The target was the gp6-like head-tail connector protein of a phage from Rhodovulum viride, a member of the protein family that helps join a phage's head to its tail. The site poses a mixed chemical problem: greasy helix faces lie beside strands and loops that carry several arginines, so a binder must bury oily side chains without leaving charged groups poorly matched. Every structure and every effect reported here was calculated from modelled interfaces; nothing was measured at the bench.

The target sequence was: MILAEIPPLGVSVEAYKRASHWEGDADNSRIEACLAAAQSAVETATRRPLTLRRVRFETAAGQGRRWWVPVAPARELLGVTWSGASGEIPLDPGAARLLFPDSEPQILFAERALGVVPDGAPLSITLSVGPDIVPPTLAQAVILIARD

The starting binder, a 94-residue minibinder, was: SRRRRYEYLFSNAAYSALSPKSQPLLELLQFVYWYMEEYGLDDDYDDLDLKELFKKVRKEMKKRGGSGRDKEMLKAMDEFIDYLDDFDFDVDFD

The two are predicted to dock like this:
């Protein structure tokens, strides 16, 4: 299961106003809402985050040394925890690494980490994902959809 | 395939808030991005504007051939490329 923060806009209200020749500040809240809706729709349609955000993925231990990140790009592995009887227990630093962050991001677990975590235990993997800059192609799509 | 299947953060909530006029573009984007991922085209097309992206994917689809469903998507791309030409009437992007 995935838990994510509210993502920042890739197309700012001011960028939208410049691109559409919009004058004044009276509609800024409405424009922001339209941009957020358009971005969400584009992200859903393309299965790509348009902006950087933090995401927590939940899975189960015992599926091998490699876990494929379902979202690309991935920027940084922020942490891995597993659930024991007493609560969430973090893996040691260096027990997991993020590989191939821009193309086919995946987490590689050290063999020592596999020996510590019981098979089937819930794992929580927290990453930052998304591009630094909104892709220009998708920014155009967001603007077109927001004008509607 | 293990690399292209995932649950995504956003559900269908955005569709309920959008104009029906946006639906065709969203469906076309969904298909185009699926097509690029399926055939490994992602890296080649990162910096294109939307019109150029559709033209390149259309060209690849014609090279590979396809079914009647592919022909419906090719027609939609043609119509949207024409729409983007009209929309670019005003030099808004210095």
């Amino acid at each position: 299961m995935i838990l994510a923060e509210i993502p920042p806009l890739g197309v700012s209200v001011e960028a939208y106003k410049r691109a559409s020749h919009w004058e004044g500040d009276a509609d800024n809240s409405r424009i922001e809402a339209c941009l957020a809706a358009a971005q969400s729709a584009v992200e859903t349609a393309t299965r790509r985050p348009l902006t950087l955000r933090r995401v927590r993925f939940e899975t189960a231990a015992g599926q091998g040394r490699r876990w494929w990140v379902p979202v690309a790009p991935a920027r940084e592995l922020l942490g891995v925890t597993w659930s024991g009887a007493s609560g969430e227990i973090p893996l040691d630093p260096g027990a997991a690494r993020l590989l191939f962050p821009d193309s086919e991001p995946q987490i590689l677990f050290a063999e020592r980490a596999l020996g510590v975590v019981p098979d089937g235990a819930p794992l929580s993997i927290t990453l930052s994902v998304g591009p630094d800059i909104v892709p220009p192609t998708l920014a155009q799509a967001v603007i077109l959809i927001a004008r509607d | 395939s293990r690399r292209r299947r995932y649950e995504y953060l956003f559900s269908n909530a955005a569709y309920s808030a959008l104009s029906p006029k946006s639906q065709p573009l969203l469906e076309l984007l969904q298909f185009v991005y699926w097509y690029m991922e399926e055939y490994g085209l992602d890296d080649d097309y990162d910096d294109l504007d939307l019109k150029e992206l559709f033209k390149k994917v259309r060209k690849e689809m014609k090279k590979r051939g396809g079914s009647g469903r592919d022909k419906e998507m090719l027609k939609a791309m043609d119509e949207f490329i024409d729409y983007l030409d009209d929309f670019d009437f005003d030099v808004d992007f210095d």

In the starting model, the binder's first helix laid Leu25 and Leu26 against target Leu144, Ile145, Ala41 and Val42. The binder's Leu50, on its second helix, covered target Thr137, Gln140 and Ala141. At the polar edge, the binder's Asp42 formed a salt bridge with target Arg48. Replacements were tested in turn, each on the incumbent, the best-ranked design at that point.

When introduced into this binder, S22K was predicted to improve binding to the target. Position 22 lies on the first helix. Ser22 had touched target Ile145 and hydrogen-bonded to target Asp148; Lys22 kept the Ile145 contact, and its side chain hydrogen-bonded to the backbone of target Leu144 instead. The longer, flexible side chain probably suited this helix edge better. S22K became the incumbent.

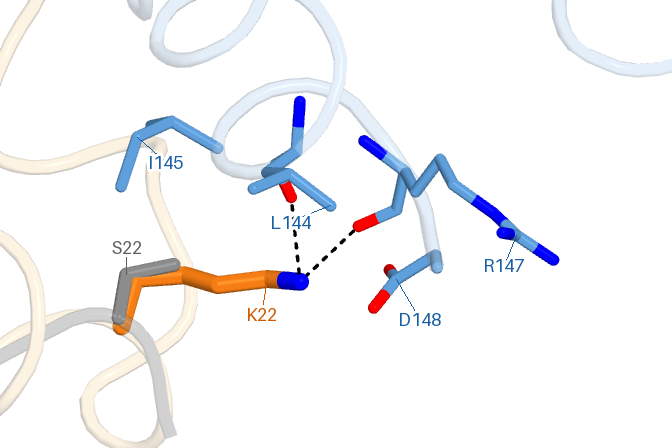
Close-up of S22K, with the old side chain in gray, the new one in orange and target residues Leu144, Ile145, Arg147 and Asp148 in blue. These views use one predicted model apiece and draw its polar contacts as dashes; the text follows the consensus of the predictions, so the two can differ.

With R2P swapped in, the binder was expected to end up binding about as well as the incumbent. Arg2, in the N-terminal loop, had only grazed target Glu104, and Pro2 made similarly slight contact with target Val69, Pro70 and Glu104. So loose a position probably had little influence. The incumbent was retained.

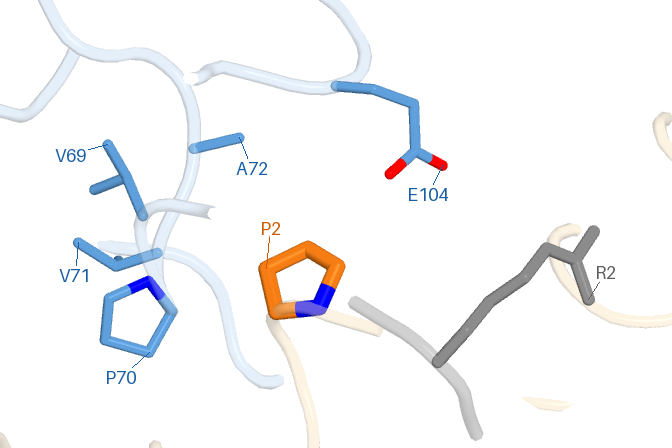
Close-up of R2P, with the old binder laid onto the new pose, near target residues Val69, Pro70, Val71, Ala72 and Glu104.

Computationally, the mutant carrying Y8E/F10Y/N12Q bound comparably to the incumbent. These positions share the N-terminal loop. Neither Glu8 nor Gln12 made a steady contact, as was true of the residues they replaced. Phe10 had lightly touched target Thr44, whereas Tyr10 hydrogen-bonded to target Arg53. That single polar contact apparently added little overall, and the replacements were not kept.

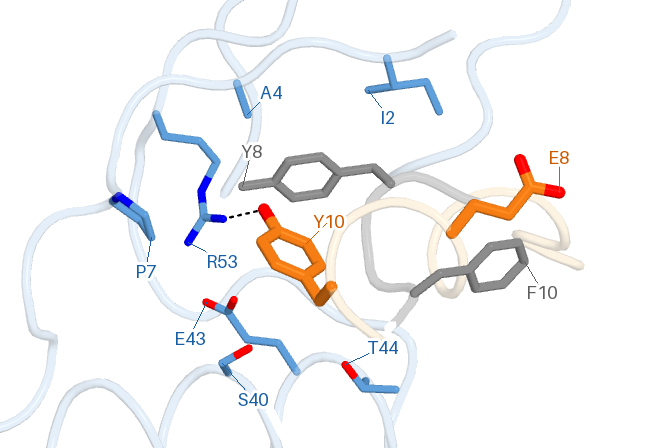
Close-up of F10Y and Y8E, with target residues Ile2, Ala4, Pro7, Ser40, Glu43, Thr44 and Arg53.

The binder was next altered by R2A/L50E, and its predicted grip on the target was thereby loosened. Arg2 lost its slight touch on target Glu104. On the second helix, Leu50 had covered target Thr137, Gln140 and Ala141 and made a backbone hydrogen bond to Gln140; Glu50 kept Thr137, added Pro135 and lost the rest as the pose shifted. A charged side chain probably fitted this partly greasy patch poorly, although the two replacements were not separated. The incumbent stood.

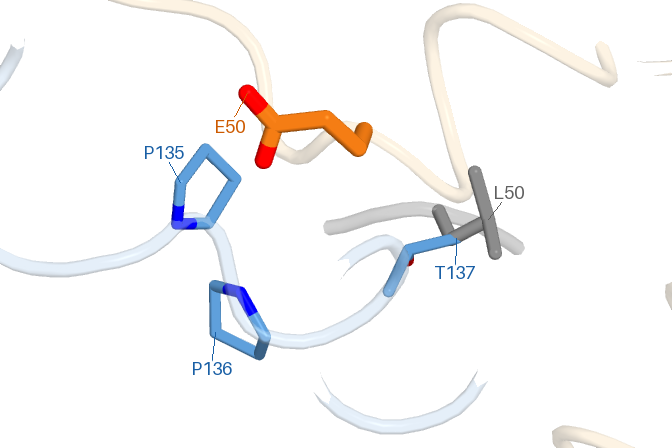
Close-up of L50E, with the old binder laid onto the new pose, near target residues Pro135, Pro136 and Thr137.

Against the incumbent, the Y15L/L25F/L48R mutant was predicted to tie on affinity. Leu15 rested on target Ala41 where Tyr15 had met Thr44, and Phe25 added Ala141 to the contacts Leu25 had made with Leu144 and Ile145. Arg48 lost the backbone hydrogen bonding that Leu48 had shared with target Thr137. The wider aromatic contact may have offset that loss. None of the three was carried forward.

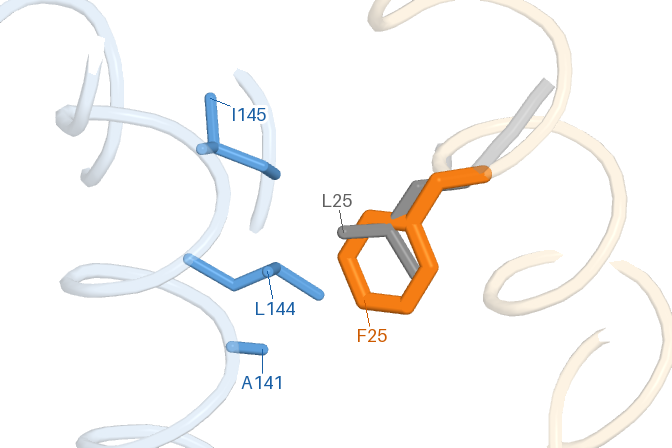
Close-up of L25F, with target residues Ala141, Leu144 and Ile145.

When introduced into this binder, Y8I/L50H was predicted to impair binding severely. Position 8 had no steady contact before or after. His50 kept only target Thr137, losing Leu50's contacts with Gln140 and Ala141 and its backbone hydrogen bond, and the pose shifted. A new salt bridge between the binder's Glu37 and target Arg48 did not rescue the mutant. Histidine's greater polarity may have been a poor match for the patch, but the pair was tested only together. The incumbent remained.

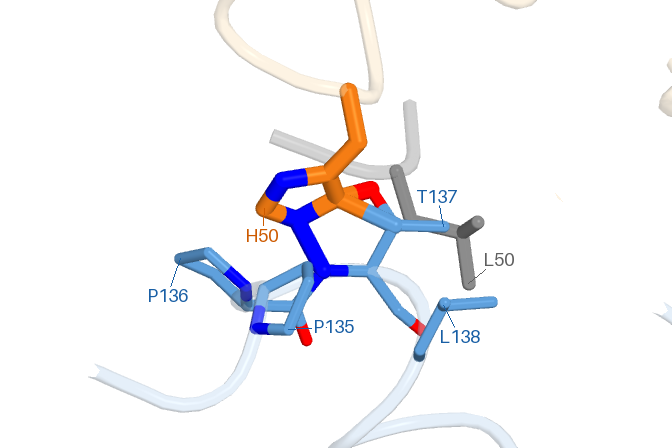
Close-up of L50H, with the old binder laid onto the new pose, near target residues Pro135, Pro136, Thr137 and Leu138.

With R5W/D47T/D90W swapped in, the binder was expected to end up a weaker binder. In the N-terminal loop, Trp5 gained firm contact with target Ile2 and Pro70, where Arg5 had only brushed Pro70. Thr47 still made only light contact, now with both Pro136 and Thr137, and Trp90, near the C-terminus, grazed Ala19. These contacts do not explain the loss. The incumbent was unchanged.

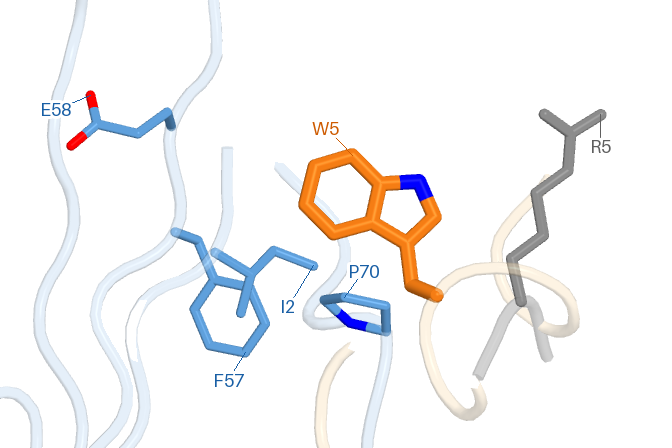
Close-up of R5W, with the old binder laid onto the new pose, near target residues Ile2, Phe57, Glu58 and Pro70.

Computationally, the mutant carrying Y6H/D90P bound favorably compared with the incumbent. In the N-terminal loop, Tyr6 had touched target Arg47, Pro70 and Val71, while His6 kept only Pro70. Near the C-terminus, Asp90 had no steady contact, but Pro90 settled against target Ala19 and Ile143, and the neighboring Phe93 gained backbone hydrogen bonds with Ser12. Exchanging a charge for a compact nonpolar residue probably suited the greasy surface, though the pair was not split. Both replacements entered the incumbent.

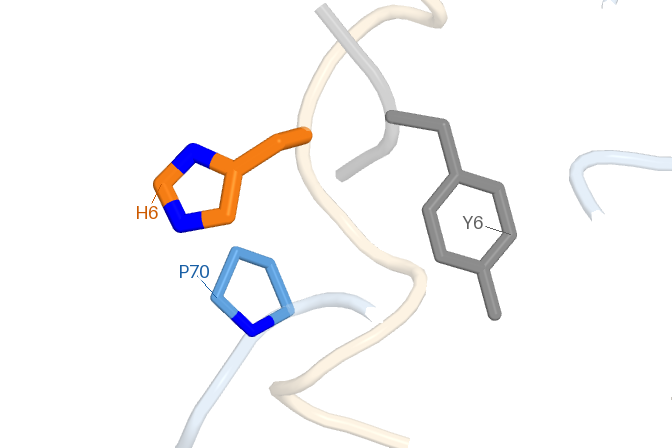
Close-up of Y6H, with the old binder laid onto the new pose, near target residue Pro70.

The binder was then altered by Q30D/D46I/F89L, and its predicted grip on the target was thereby loosened. On the first helix, Asp30 kept Gln30's contact with target Ala45 and added a salt bridge and a backbone hydrogen bond to Arg47. Ile46 grazed Pro136 instead of Thr137, and Leu89 lost Phe89's contact with Ile143 while keeping Gln140 and Leu144. The new charge pairing evidently did not make up for the other changes, whose separate costs were unresolved. The incumbent was kept.

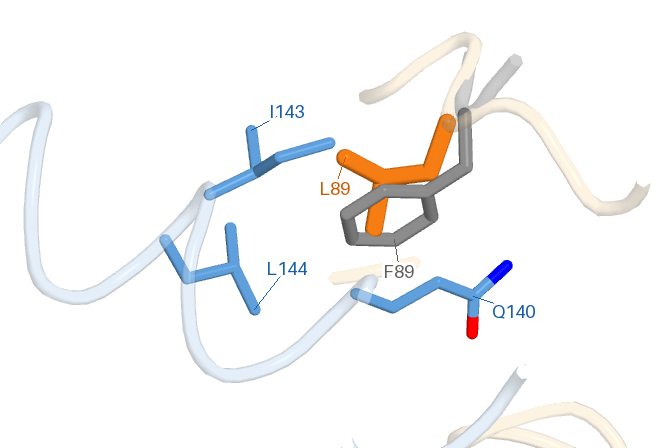
Close-up of F89L, with target residues Gln140, Ile143 and Leu144.

Against the incumbent, the R2P mutant was again predicted to tie on affinity. In this newer background, neither Arg2 nor Pro2 had a steady target contact. Small rearrangements elsewhere, including loss of the contact between the binder's Tyr8 and target Arg47, brought no clear change. The replacement was not adopted.

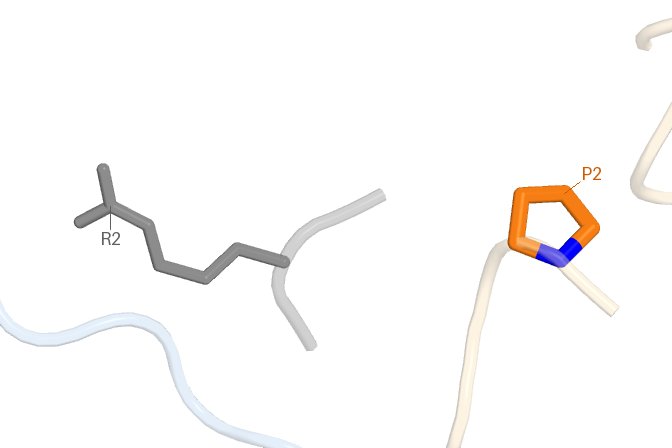
Close-up of R2P, with the old binder laid onto the new pose and no target residue close enough to be drawn.

When introduced into this binder, L9G/F89L was predicted to have almost no effect on binding to the target. Gly9 touched target Met1 as lightly as Leu9 had. Leu89 again gave up Phe89's contact with Ile143 but held Gln140 and Leu144, probably because both side chains are nonpolar. Phe93's backbone hydrogen bonds with Ser12 also disappeared, without a clear penalty. The incumbent stood.

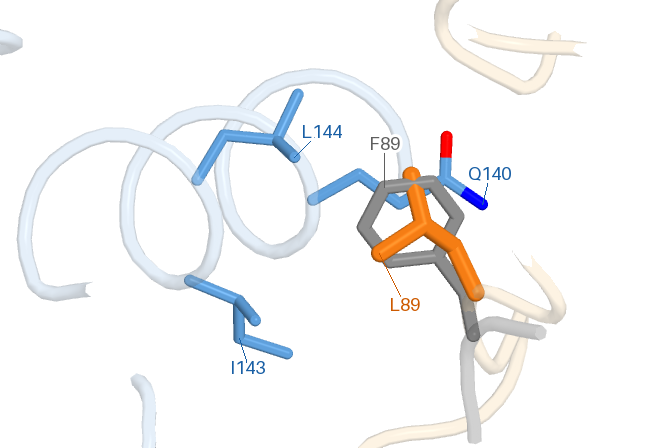
Close-up of F89L in the newer background, with target residues Gln140, Ile143 and Leu144.

With Y33F swapped in, the binder was expected to end up binding much like the incumbent. On the first helix, Tyr33 had lain against target Thr46, Arg48 and Leu138; Phe33 kept all three and added Thr137. The aromatic ring probably mattered more here than the hydroxyl. On its own, the replacement was not carried forward.

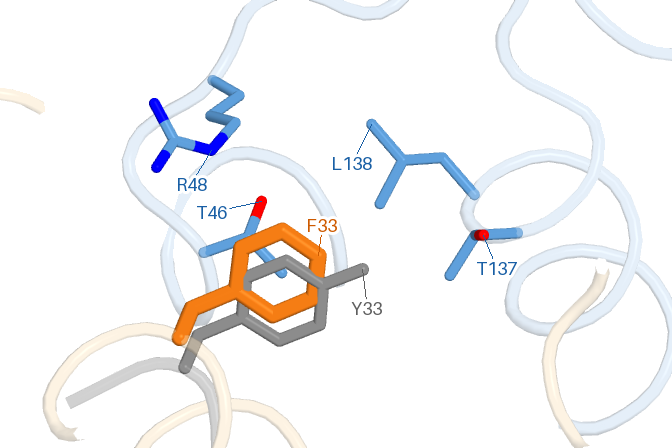
Close-up of Y33F, with target residues Thr46, Arg48, Thr137 and Leu138.

Computationally, the mutant carrying A14K/Y15R bound comparably to the incumbent. Both positions lie in the loop before the first helix. Lys14 grazed target Ser40 but no longer Ala37, and Arg15 exchanged Tyr15's contact with Ala41 for a light touch on Thr44. This rim apparently tolerated added positive charge without rewarding it. Neither replacement was retained.

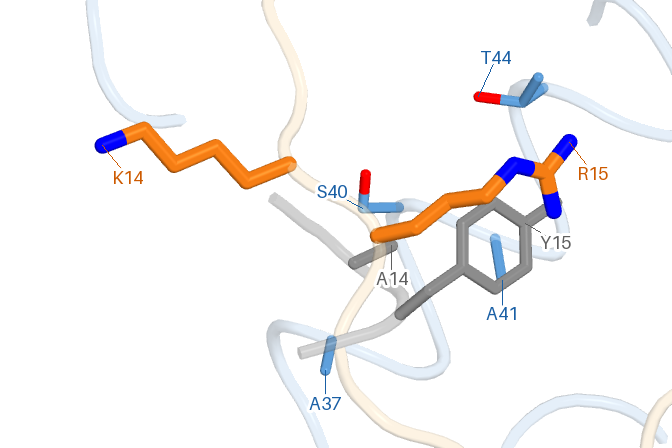
Close-up of Y15R and A14K, with target residues Ala37, Ser40, Ala41 and Thr44.

The binder was altered by Y33F/K51E/F93Y, and its predicted grip on the target was thereby kept much as it was. Phe33 made the same contacts as before, and Glu51 grazed target Gln140 just as Lys51 had. Near the C-terminus, Tyr93 held Phe93's backbone hydrogen bonds with Ser12 and its contacts with Ala139 and Ile143, but lost Pro136 and Gln140. Keeping an aromatic ring probably preserved most of the fit. The incumbent did not change.

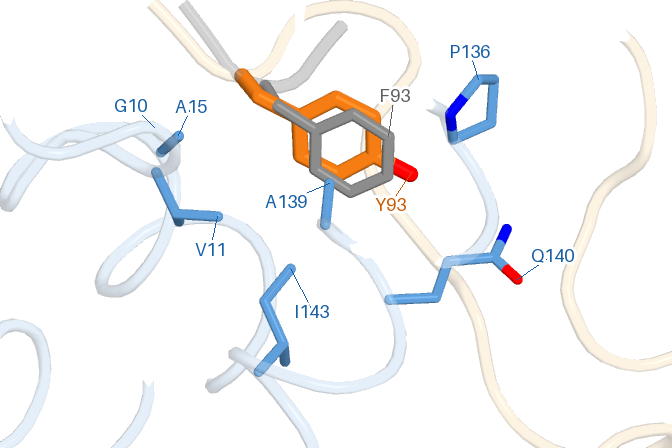
Close-up of F93Y, with target residues Gly10, Val11, Ala15, Pro136, Ala139, Gln140 and Ile143.

Against the incumbent, the Q30L/D49N/F93L mutant was predicted to lose on affinity. Leu30 still met target Ala45, and Asn49 touched Thr137 and Gln140 as lightly as Asp49 had. Leu93, however, moved to target Val11 and Val134, losing Phe93's other contacts and its backbone hydrogen bonds with Ser12. The smaller, non-aromatic side chain may have filled this site less well, but the three replacements came together. None was kept.

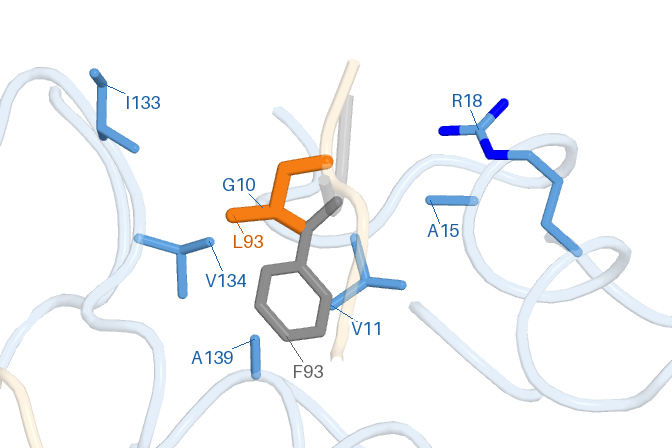
Close-up of F93L, with target residues Gly10, Val11, Ala15, Arg18, Ile133, Val134 and Ala139.

When introduced into this binder, Y33F/W34D/E37D was predicted to improve binding to the target. Phe33 repeated its earlier contacts. Farther along the first helix, Trp34 and Glu37 had made no steady contact, whereas Asp34 formed a salt bridge with target Arg47 and Asp37 another with Arg48. Opposite charges offer a likely reason for the gain. Y33F alone had changed little, but the two acids were not tested apart. All three replacements were carried forward.

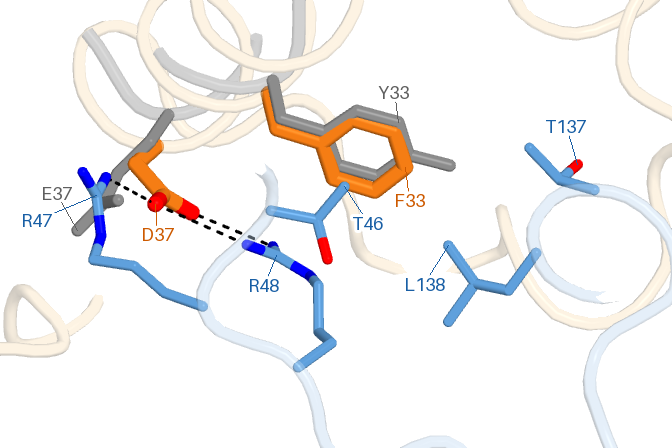
Close-up of Y33F and E37D, with target residues Thr46, Arg47, Arg48, Thr137 and Leu138.

With Q30D/F93T swapped in, the binder was expected to end up a weaker binder. Asp30 paired with target Arg47, but Asp34 lost its own salt bridge to that arginine. Thr93 only grazed Gly10, Val11 and Ala139, and Phe93's contact with Ile143 and hydrogen bonds with Ser12 were gone. One charge pair had in effect replaced another while nonpolar contact shrank, a plausible reason for the loss. The incumbent was retained.

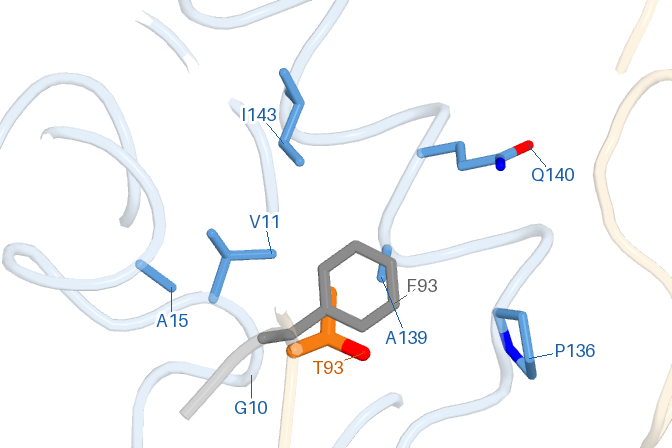
Close-up of F93T, with target residues Gly10, Val11, Ala15, Pro136, Ala139, Gln140 and Ile143.

Computationally, the mutant carrying D46I bound comparably to the incumbent. In the loop before the second helix, Asp46 had rested on target Pro135, while Ile46 lightly touched Pro135 and Pro136. At this shallow contact, neither charge nor greasiness seemed decisive. The replacement was not adopted.

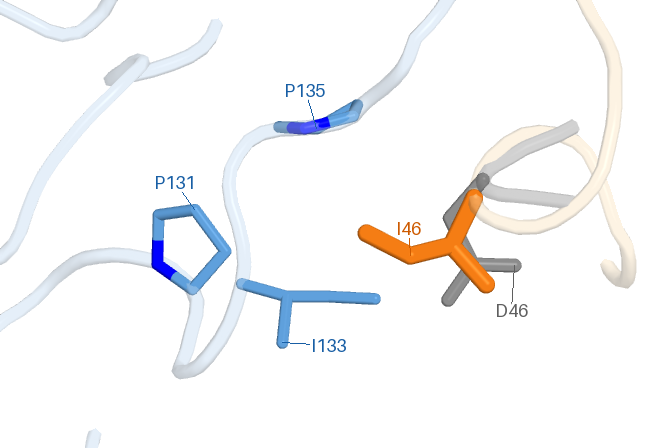
Close-up of D46I, with target residues Pro131, Ile133 and Pro135.

The best design overall was therefore the incumbent carrying Y6H/S22K/Y33F/W34D/E37D/D90P, which was predicted to be far better than the starting binder.

Its sequence was: SRRRRHEYLFSNAAYSALSPKKQPLLELLQFVFDYMDEYGLDDDYDDLDLKELFKKVRKEMKKRGGSGRDKEMLKAMDEFIDYLDDFDFPVDFD

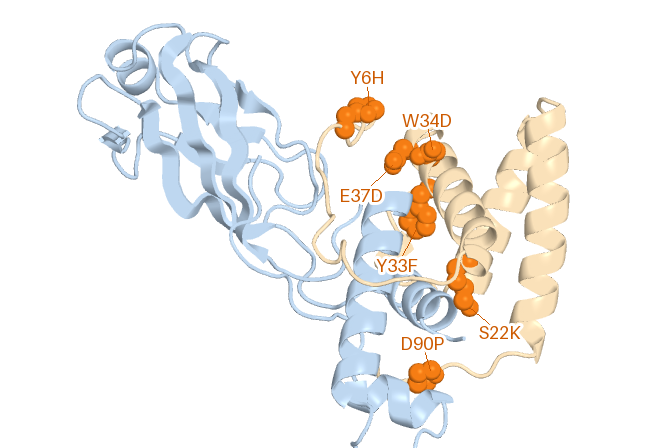
The whole final complex, with the target in pale blue, the binder in pale orange and the side chains that differ from the start shown as orange spheres.

Taken together, the predictions favor a binder that covers this target's greasy helices with nonpolar side chains and meets its arginines with acids. Leucines at binder positions 25, 26 and 50 carry much of the nonpolar contact. Position 50 appears the most sensitive: both sets that placed a polar or charged residue there ranked lower, one of them by a wide margin, though each included a second replacement. Position 33 favors an aromatic ring, with or without the hydroxyl. Position 93 also seems to favor one, since tyrosine was tolerated while leucine and threonine appeared only in weaker combinations.

At the polar edge, a lysine at position 22 is the best-supported single choice, having improved the prediction alone. Aspartates at positions 34 and 37 are favored as a pair facing target Arg47 and Arg48. A further acid at position 30 is not: both sets containing it ranked lower, despite its salt bridge to Arg47. Proline at position 90 is a reasonable choice, but its benefit was never separated from that of histidine at position 6.

Positions 2 and 46 offer little leverage, as single replacements there left the prediction nearly unchanged. The predictions thus advise against polar groups over the patch around target Thr137 and Gln140, and against counting a new contact as a gain without checking what was lost elsewhere.